Editing a nanobody against a DUF1488 family protein

The target was a DUF1488 family protein from Burkholderiales.

Target sequence: MAQDTPPERSQDVLHDVRIGDFAGRDGVYFNAGLAWSHRKFVVTRDALEKLDDAVLPSPEYIHLAFDKHVKKISEKVVNILSVGAHVGNPIVLQASDFEH

Starting nanobody, numbered sequentially rather than by an antibody scheme: QVQLVESGGGLVQAGGSLRLSCAASGSSISGYYIGWYRQAPGKQRDFLAVINGGGKTNYADSVKGRFTISRDNAKNTAYLQMNSLKVEDTAVYYCAAWRSTSLYPDYWGQGTQVTVSS

Structure prediction before any mutation:
């Protein structure tokens, strides 16, 4: 039987997406899983502002920026889950994580 | 902890320009987002423009290209330059301030009236 474990689009690994400021880290919180690896993530407001090259003044703008850049965020998440070396709960994606 | 006072409102003809000021006191605004909002009677308060401490900006689509937000941290003041004014820009204009750790503005001014006549 042919096996196809990864999703066809990287953004399909994300679920339970929500905006929050848990423990002073404003951003978009979500869960993501790939095969045996299932982790909690936050992409910070500062990271989203870097990605969007704009100030994000409210939750509506934060959510729109996340959606606009979800493919790039998901590609980073898939890479992190595939490598398996990241620590933290949630795993924090900061502005520096999107510099190159 | 931050007090904001808007000024520069008034009556202006359509097609005209107006510059609003937002003077802050109580703390330096250098670490704050500063935003401008407006509210017409019977309508929700609308976001217009925001500027962060480093001078990066964002605008609502309805005012992009006509309005410019700026700040002068040495004067503890932010500004809204409004060009090509339309009758539908008639509203009370508010400035607001917050830190990046807040999802919504923490501090508001009392507002200044802008009236655009045809």

All structures and binding outcomes described here were computed by a structure prediction model, and none was measured.

The first step, K56M/T101R, was predicted to boost binding, and both edits entered the running best. In the binder's CDR2, Lys56 had formed a salt bridge with target Asp53. Methionine gave that up but still lay against target Ala54 and Val55, small nonpolar loop residues that plausibly suit an uncharged neighbour. Beside it, binder Thr57 gained a main-chain hydrogen bond with Val55. In CDR3, Thr101 had only grazed target Asp21 and Asp26, whereas arginine rested on target Gly24 and Asp26. Because the edits came together, neither could take the credit alone.

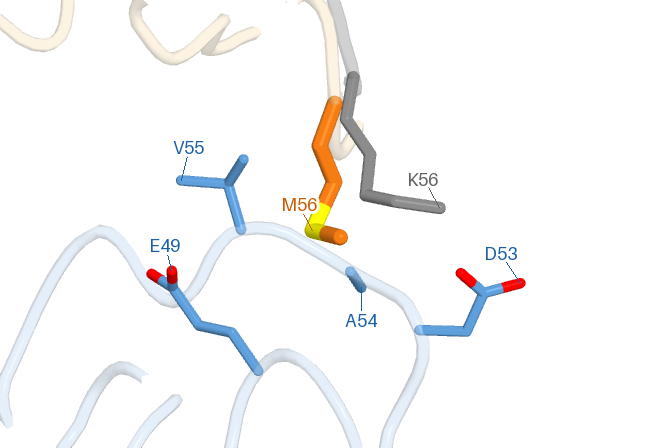
K56M is shown with the old side chain in gray, the new one in orange, and target Glu49, Asp53, Ala54 and Val55 in blue. Each close-up shows one of several predicted models, with close polar atoms joined by dashes; the text follows the consensus of the predictions, so the two can differ.

Next came S102T in CDR3, which was predicted to diminish binding. Binder residue 102 hydrogen-bonded to target Arg45 through its backbone, and threonine did so just as serine had. Elsewhere, binder Leu103 picked up target Asp21, while binder Asn58 lost touch with target Ala54. These small shifts did not clearly explain the result, and serine stayed.

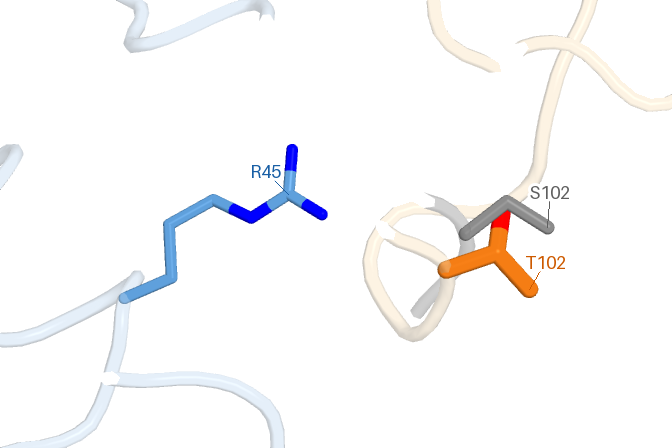
S102T is shown beside target Arg45.

N52R, in CDR2, was also predicted to diminish binding. Binder Asn52 had leaned on target Val55, and arginine kept that contact while adding salt bridges to Asp46 and Glu49 on a target helix. The contacts alone would have suggested a gain. Perhaps the cost of ordering a long side chain and stripping water from the charges outweighed the new pairing. The edit was dropped.

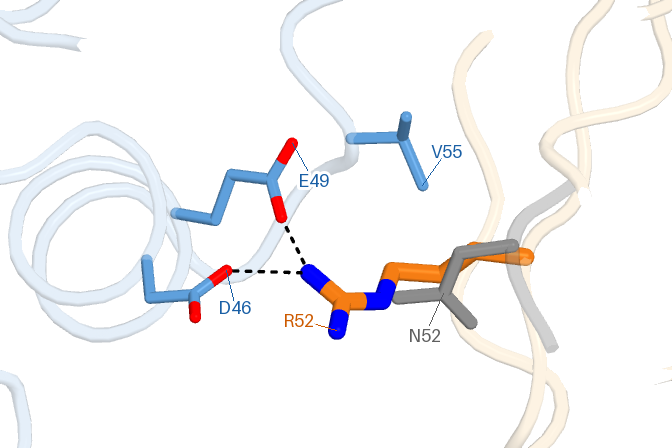
N52R is shown with target Asp46, Glu49 and Val55.

The CDR2 edit T57A was predicted to diminish binding sharply. Binder Thr57 had been hydrogen-bonded to target Val55, main chain to main chain, but with alanine the nanobody could not be placed reliably on the target. Alanine has the same backbone groups, so the threonine side chain may have mattered by holding this stretch in shape, as beta-branched residues often do in extended chains. Threonine was retained.

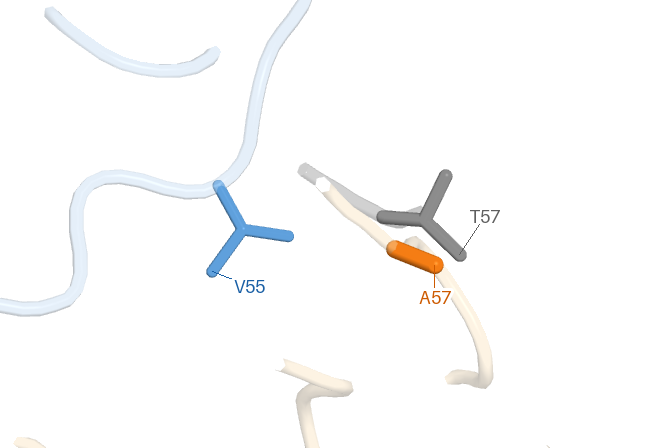
T57A is shown next to target Val55.

With M56V, predicted binding diminished greatly. Valine sat against target Ala54 and Val55, as the binder's methionine had, so the list of partners offered no explanation. Being hydrophobic was apparently not enough here, and a short, branched side chain may have been unable to follow the target loop as a long, flexible one could. The running best kept Met56.

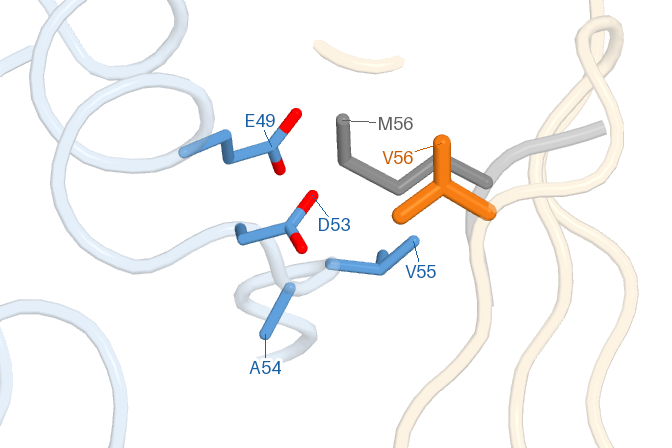
M56V is shown with target Glu49, Asp53, Ala54 and Val55.

In CDR3, Y104L was predicted to diminish binding by a wide margin. Binder Tyr104 had rested on Pro59 in a target helix, and leucine still reached that proline. Aromatic rings often stack well on proline, and an aliphatic side chain may have been a poor substitute, although the contacts themselves did not reveal the difference. The edit was set aside.

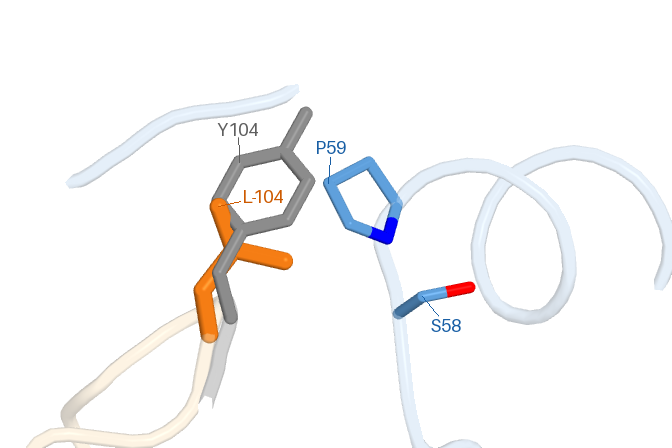
Y104L is shown beside target Ser58 and Pro59.

The following step, M56Y, was predicted to diminish binding severely. Where binder Met56 had fitted against target Ala54 and Val55, the tyrosine variant gave no trustworthy arrangement of the complex, leaving no new contacts to inspect. Taken with the valine result, this suggested that the site favored a slender, adaptable chain over either a branch or a rigid ring. Methionine remained.

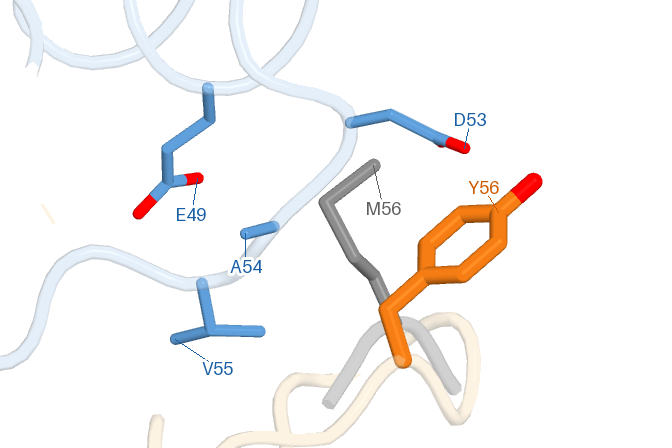
M56Y is shown among target Glu49, Asp53, Ala54 and Val55.

The pair T57I/L103K was predicted to diminish binding and was not carried forward. In CDR2, Ile57 lacked the main-chain hydrogen bond to target Val55 and only brushed that residue and its neighbour Ala54. In CDR3, Leu103 had touched target Ile19 and Pro59, while lysine kept Pro59 and exchanged Ile19 for target Asp26, without a salt bridge. Either the missing hydrogen bond or the lost hydrophobic contact could have been responsible.

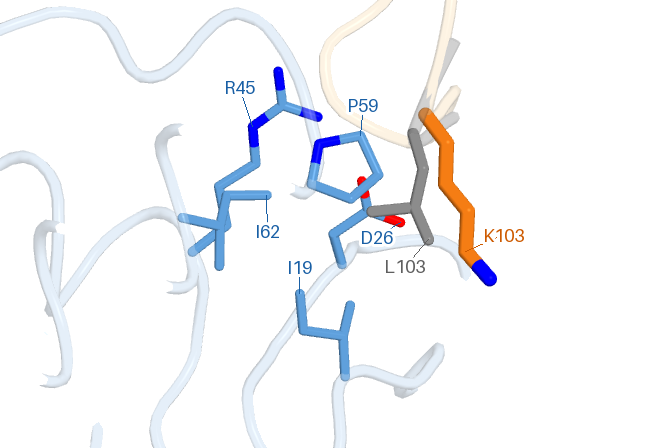
L103K is shown with target Ile19, Asp26, Arg45, Pro59 and Ile62.

Y104Q diminished predicted binding as well, and the binder's tyrosine stayed. Glutamine made no persistent contact with the target, giving up the ring's hold on target Pro59. Yet it fared less badly than leucine, which had kept that contact. Simply touching the proline therefore could not account for the order of these variants, though both pointed to a preference for tyrosine.

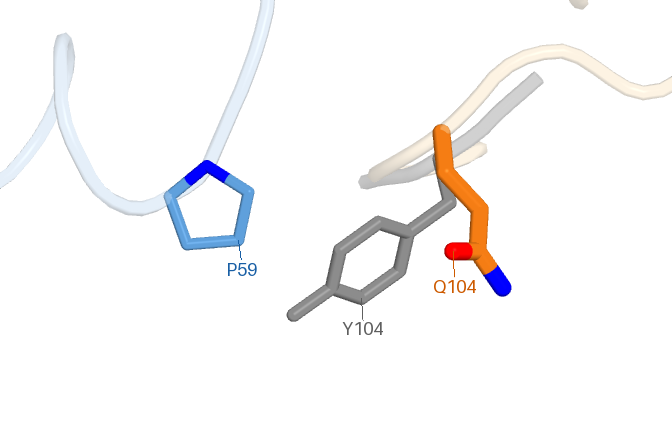
Y104Q is shown next to target Pro59.

Made together in CDR2, T57V/N58A were predicted to diminish binding heavily. Binder Thr57 and Asn58 had both hydrogen-bonded to the backbone of target Val55, and Asn58 had also lain against target Ala54 and Tyr61. The variant had no dependable bound position. Alanine cannot supply an amide's hydrogen bonds, which offered a likely cause, but the valine's share could not be separated out. Neither edit was kept.

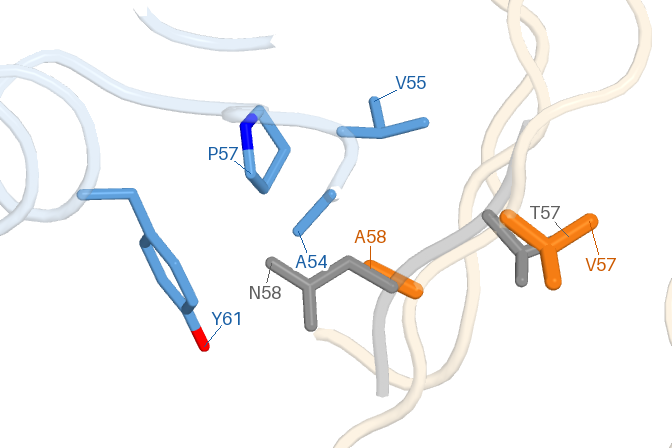
T57V/N58A is shown with target Ala54, Val55, Pro57 and Tyr61.

In CDR1, Y33R was predicted to boost binding and joined the running best. Binder Tyr33 had hydrogen-bonded to target Glu49 and touched target Val55. Arginine preserved the Val55 contact and formed salt bridges with Asp46 and Glu49 of the target helix. It also lay against target Arg45, bringing like charges close, but the neighbouring carboxylates presumably more than compensated. Elsewhere, binder Met56 gained contact with target Glu49, and binder Leu103 with target Gly20.

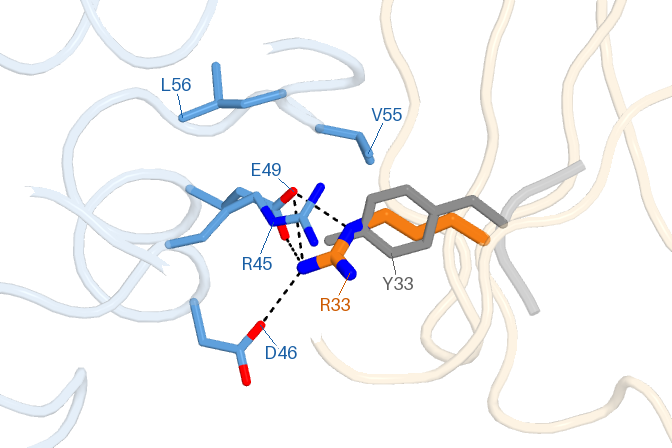
Y33R is shown with target Arg45, Asp46, Glu49, Val55 and Leu56.

N52R then returned on this new background and was predicted to leave binding essentially unchanged. As before, arginine kept the asparagine's contact with target Val55 and added salt bridges to target Asp46 and Glu49. Binder Arg33 already engaged those acids, but redundancy could not be the whole story, since the edit had not helped alongside Tyr33 either. Which position delivered the charge seemed to matter. The running best kept Asn52.

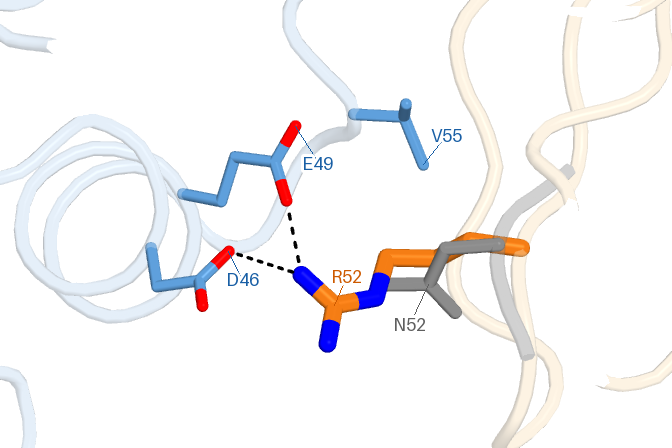
N52R is shown near target Asp46, Glu49 and Val55.

R33K/V50T was predicted to diminish binding drastically. Binder Arg33 had paired with the acids of the target helix, and Val50 in CDR2 had nestled against target Val55 and Pro57. No credible docking emerged for the variant. A shorter cation and a hydroxyl in a nonpolar contact were both plausible liabilities, but this step could not distinguish them, and both were discarded.

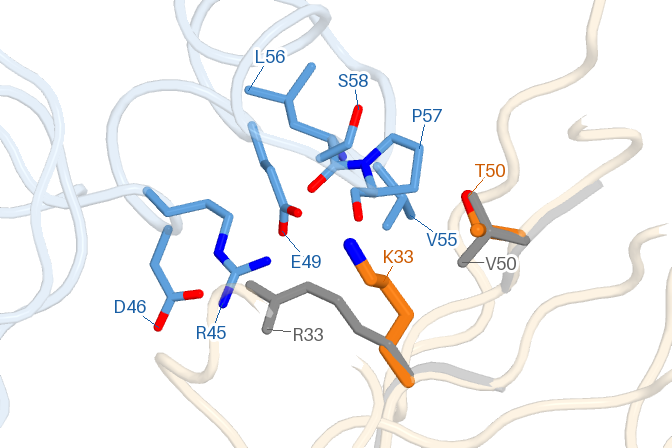
R33K/V50T is overlaid on the earlier design's pose, with target Arg45, Asp46, Glu49, Val55 and Pro57 among the residues drawn.

A proline in CDR2, I51P, was predicted to diminish binding steeply. Binder Ile51 had made only glancing contact with target Val55, yet without it the complex could not be modelled with any certainty. Proline removes a backbone NH and restricts the main chain, so it probably distorted the segment that presented binder Val50 and Asn52 to the target. Isoleucine stayed.

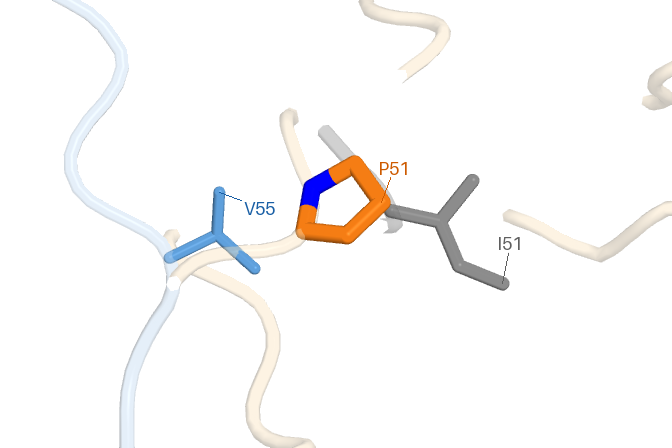
I51P is overlaid on the earlier design's pose beside target Val55.

For M56N/T57V, predicted binding was again much diminished. By now binder Met56 stretched across target Glu49, Asp53, Ala54 and Val55, whereas the shorter, polar asparagine scarcely reached Val55. Binder Val57 maintained the main-chain hydrogen bond to Val55. The visible loss was thus at position 56, though a cost from the valine could not be excluded. The running best stood.

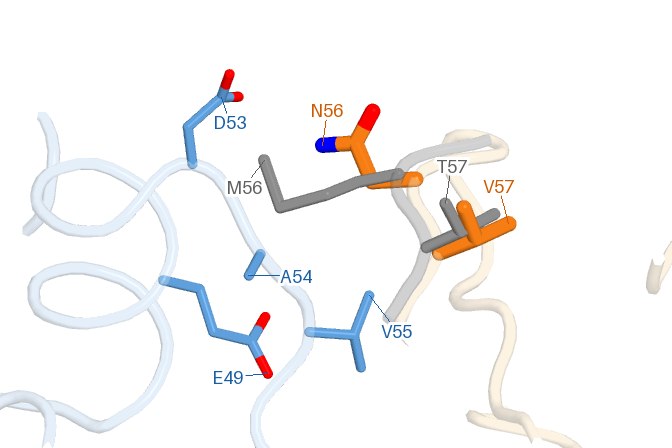
M56N/T57V is shown with target Glu49, Asp53, Ala54 and Val55.

M56G, on its own, was predicted to diminish binding strongly and was rejected. The methionine's broad contact shrank to a faint touch on target Val55, and binder Arg33 no longer rested against target Arg45 and Val55. A new salt bridge between binder Arg101 and target Asp26 did not make up the difference. The methionine seemed both to cover the target loop and to help seat the nearby interface.

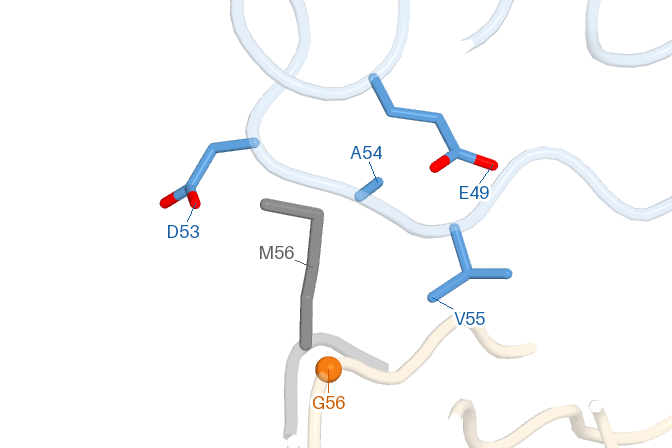
M56G is shown beside target Glu49, Asp53, Ala54 and Val55.

The next step, N58I, was predicted to diminish binding substantially. Binder Asn58 had touched target Ala54 and Val55 and hydrogen-bonded to the Val55 backbone, while the isoleucine variant found no convincing placement. With only this residue changed, the case for keeping asparagine was firmer. An exposed target backbone likely needed a polar partner, even amid nonpolar side chains.

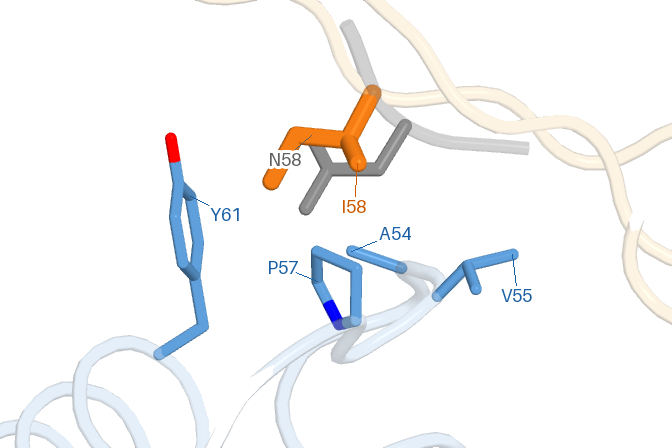
N58I is shown with target Ala54, Val55, Pro57 and Tyr61.

Back in CDR3, R101G was predicted to boost binding and became part of the running best. Binder Arg101 had lain on target Gly24 and Asp26 and hydrogen-bonded to the Gly24 backbone. Glycine instead made a main-chain hydrogen bond with Asp26. Binder Arg33 gained a salt bridge to that same aspartate, and the backbone of binder Leu103 bonded to target Asp21, although binder Trp98 lost a hydrogen bond to the backbone of target Pro57. Glycine's small size and conformational freedom may have let the two loops settle together.

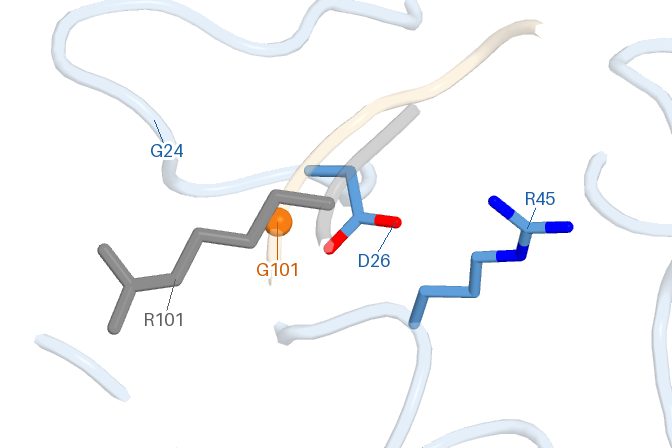
R101G is shown with target Gly24, Asp26 and Arg45.

R33K, this time alone, was predicted to diminish binding. Binder Arg33 had formed salt bridges with target Asp26, Asp46 and Glu49, and of these lysine retained only Glu49. It still touched target Val55 and still sat near the positive charge of target Arg45, while binder Leu103 lost its hydrogen bond to target Asp21. Arginine's broad guanidinium group apparently spanned the acids in a way that lysine's compact amine could not, and arginine was kept.

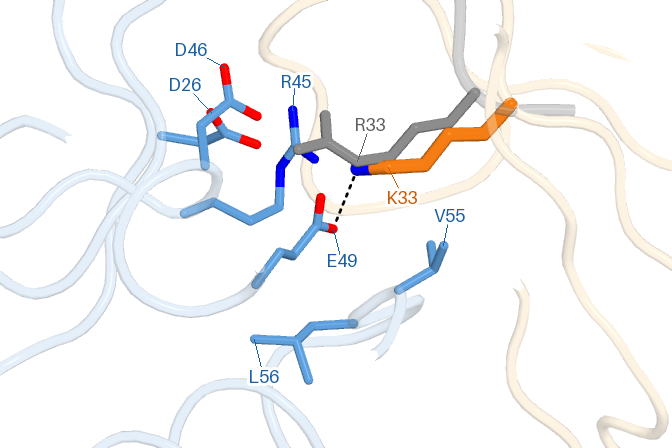
R33K is shown with target Asp26, Arg45, Asp46, Glu49, Val55 and Leu56.

The best design overall carried Y33R/K56M/T101G relative to the start, having reached glycine by way of arginine. Together these edits were predicted to boost binding greatly, and the interface was modelled with confidence.

Final sequence: QVQLVESGGGLVQAGGSLRLSCAASGSSISGYRIGWYRQAPGKQRDFLAVINGGGMTNYADSVKGRFTISRDNAKNTAYLQMNSLKVEDTAVYYCAAWRSGSLYPDYWGQGTQVTVSS

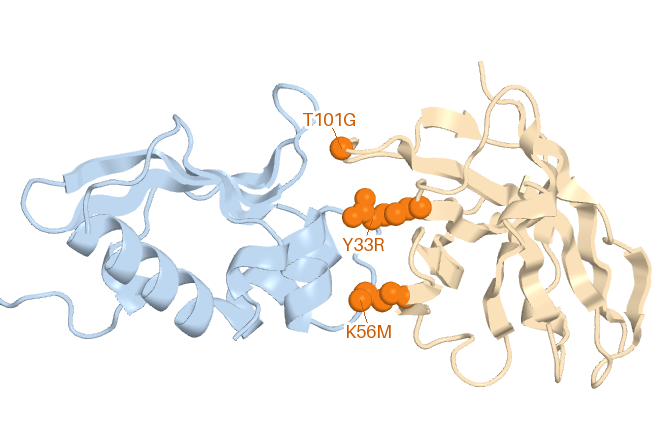
The whole final complex is shown with the target in pale blue, the binder in pale orange, and the side chains that differ from the start as orange spheres.

The predictions favored a binder that surrounded the target loop at Val55 and Pro57 with both nonpolar surface and hydrogen bonds to its backbone. That meant a long, flexible, uncharged methionine at binder position 56, threonine at 57 and the asparagine amide at 58. Binder Val50, Asn52, Trp98 and framework Phe47 completed this patch, though the last two were never varied. For the acidic group of target Asp26, Asp46 and Glu49, the preferred partner was arginine at binder position 33. In CDR3, the predictions favored glycine at 101 and serine at 102, both bonding through their backbones, and tyrosine at 104 against target Pro59. Leucine at 103 covered target Ile19 and Pro59, though its only replacement came in a paired edit.

The predictions argued against short, branched or aromatic residues at binder position 56, proline at 51, alanine at 57, nonpolar replacements at 58, and leucine or glutamine at 104. Even the conservative lysine at 33 and threonine at 102 were disfavored. Extra salt bridges were no guarantee either, since arginine at 52 reached the same helix acids as arginine at 33 and brought no predicted gain.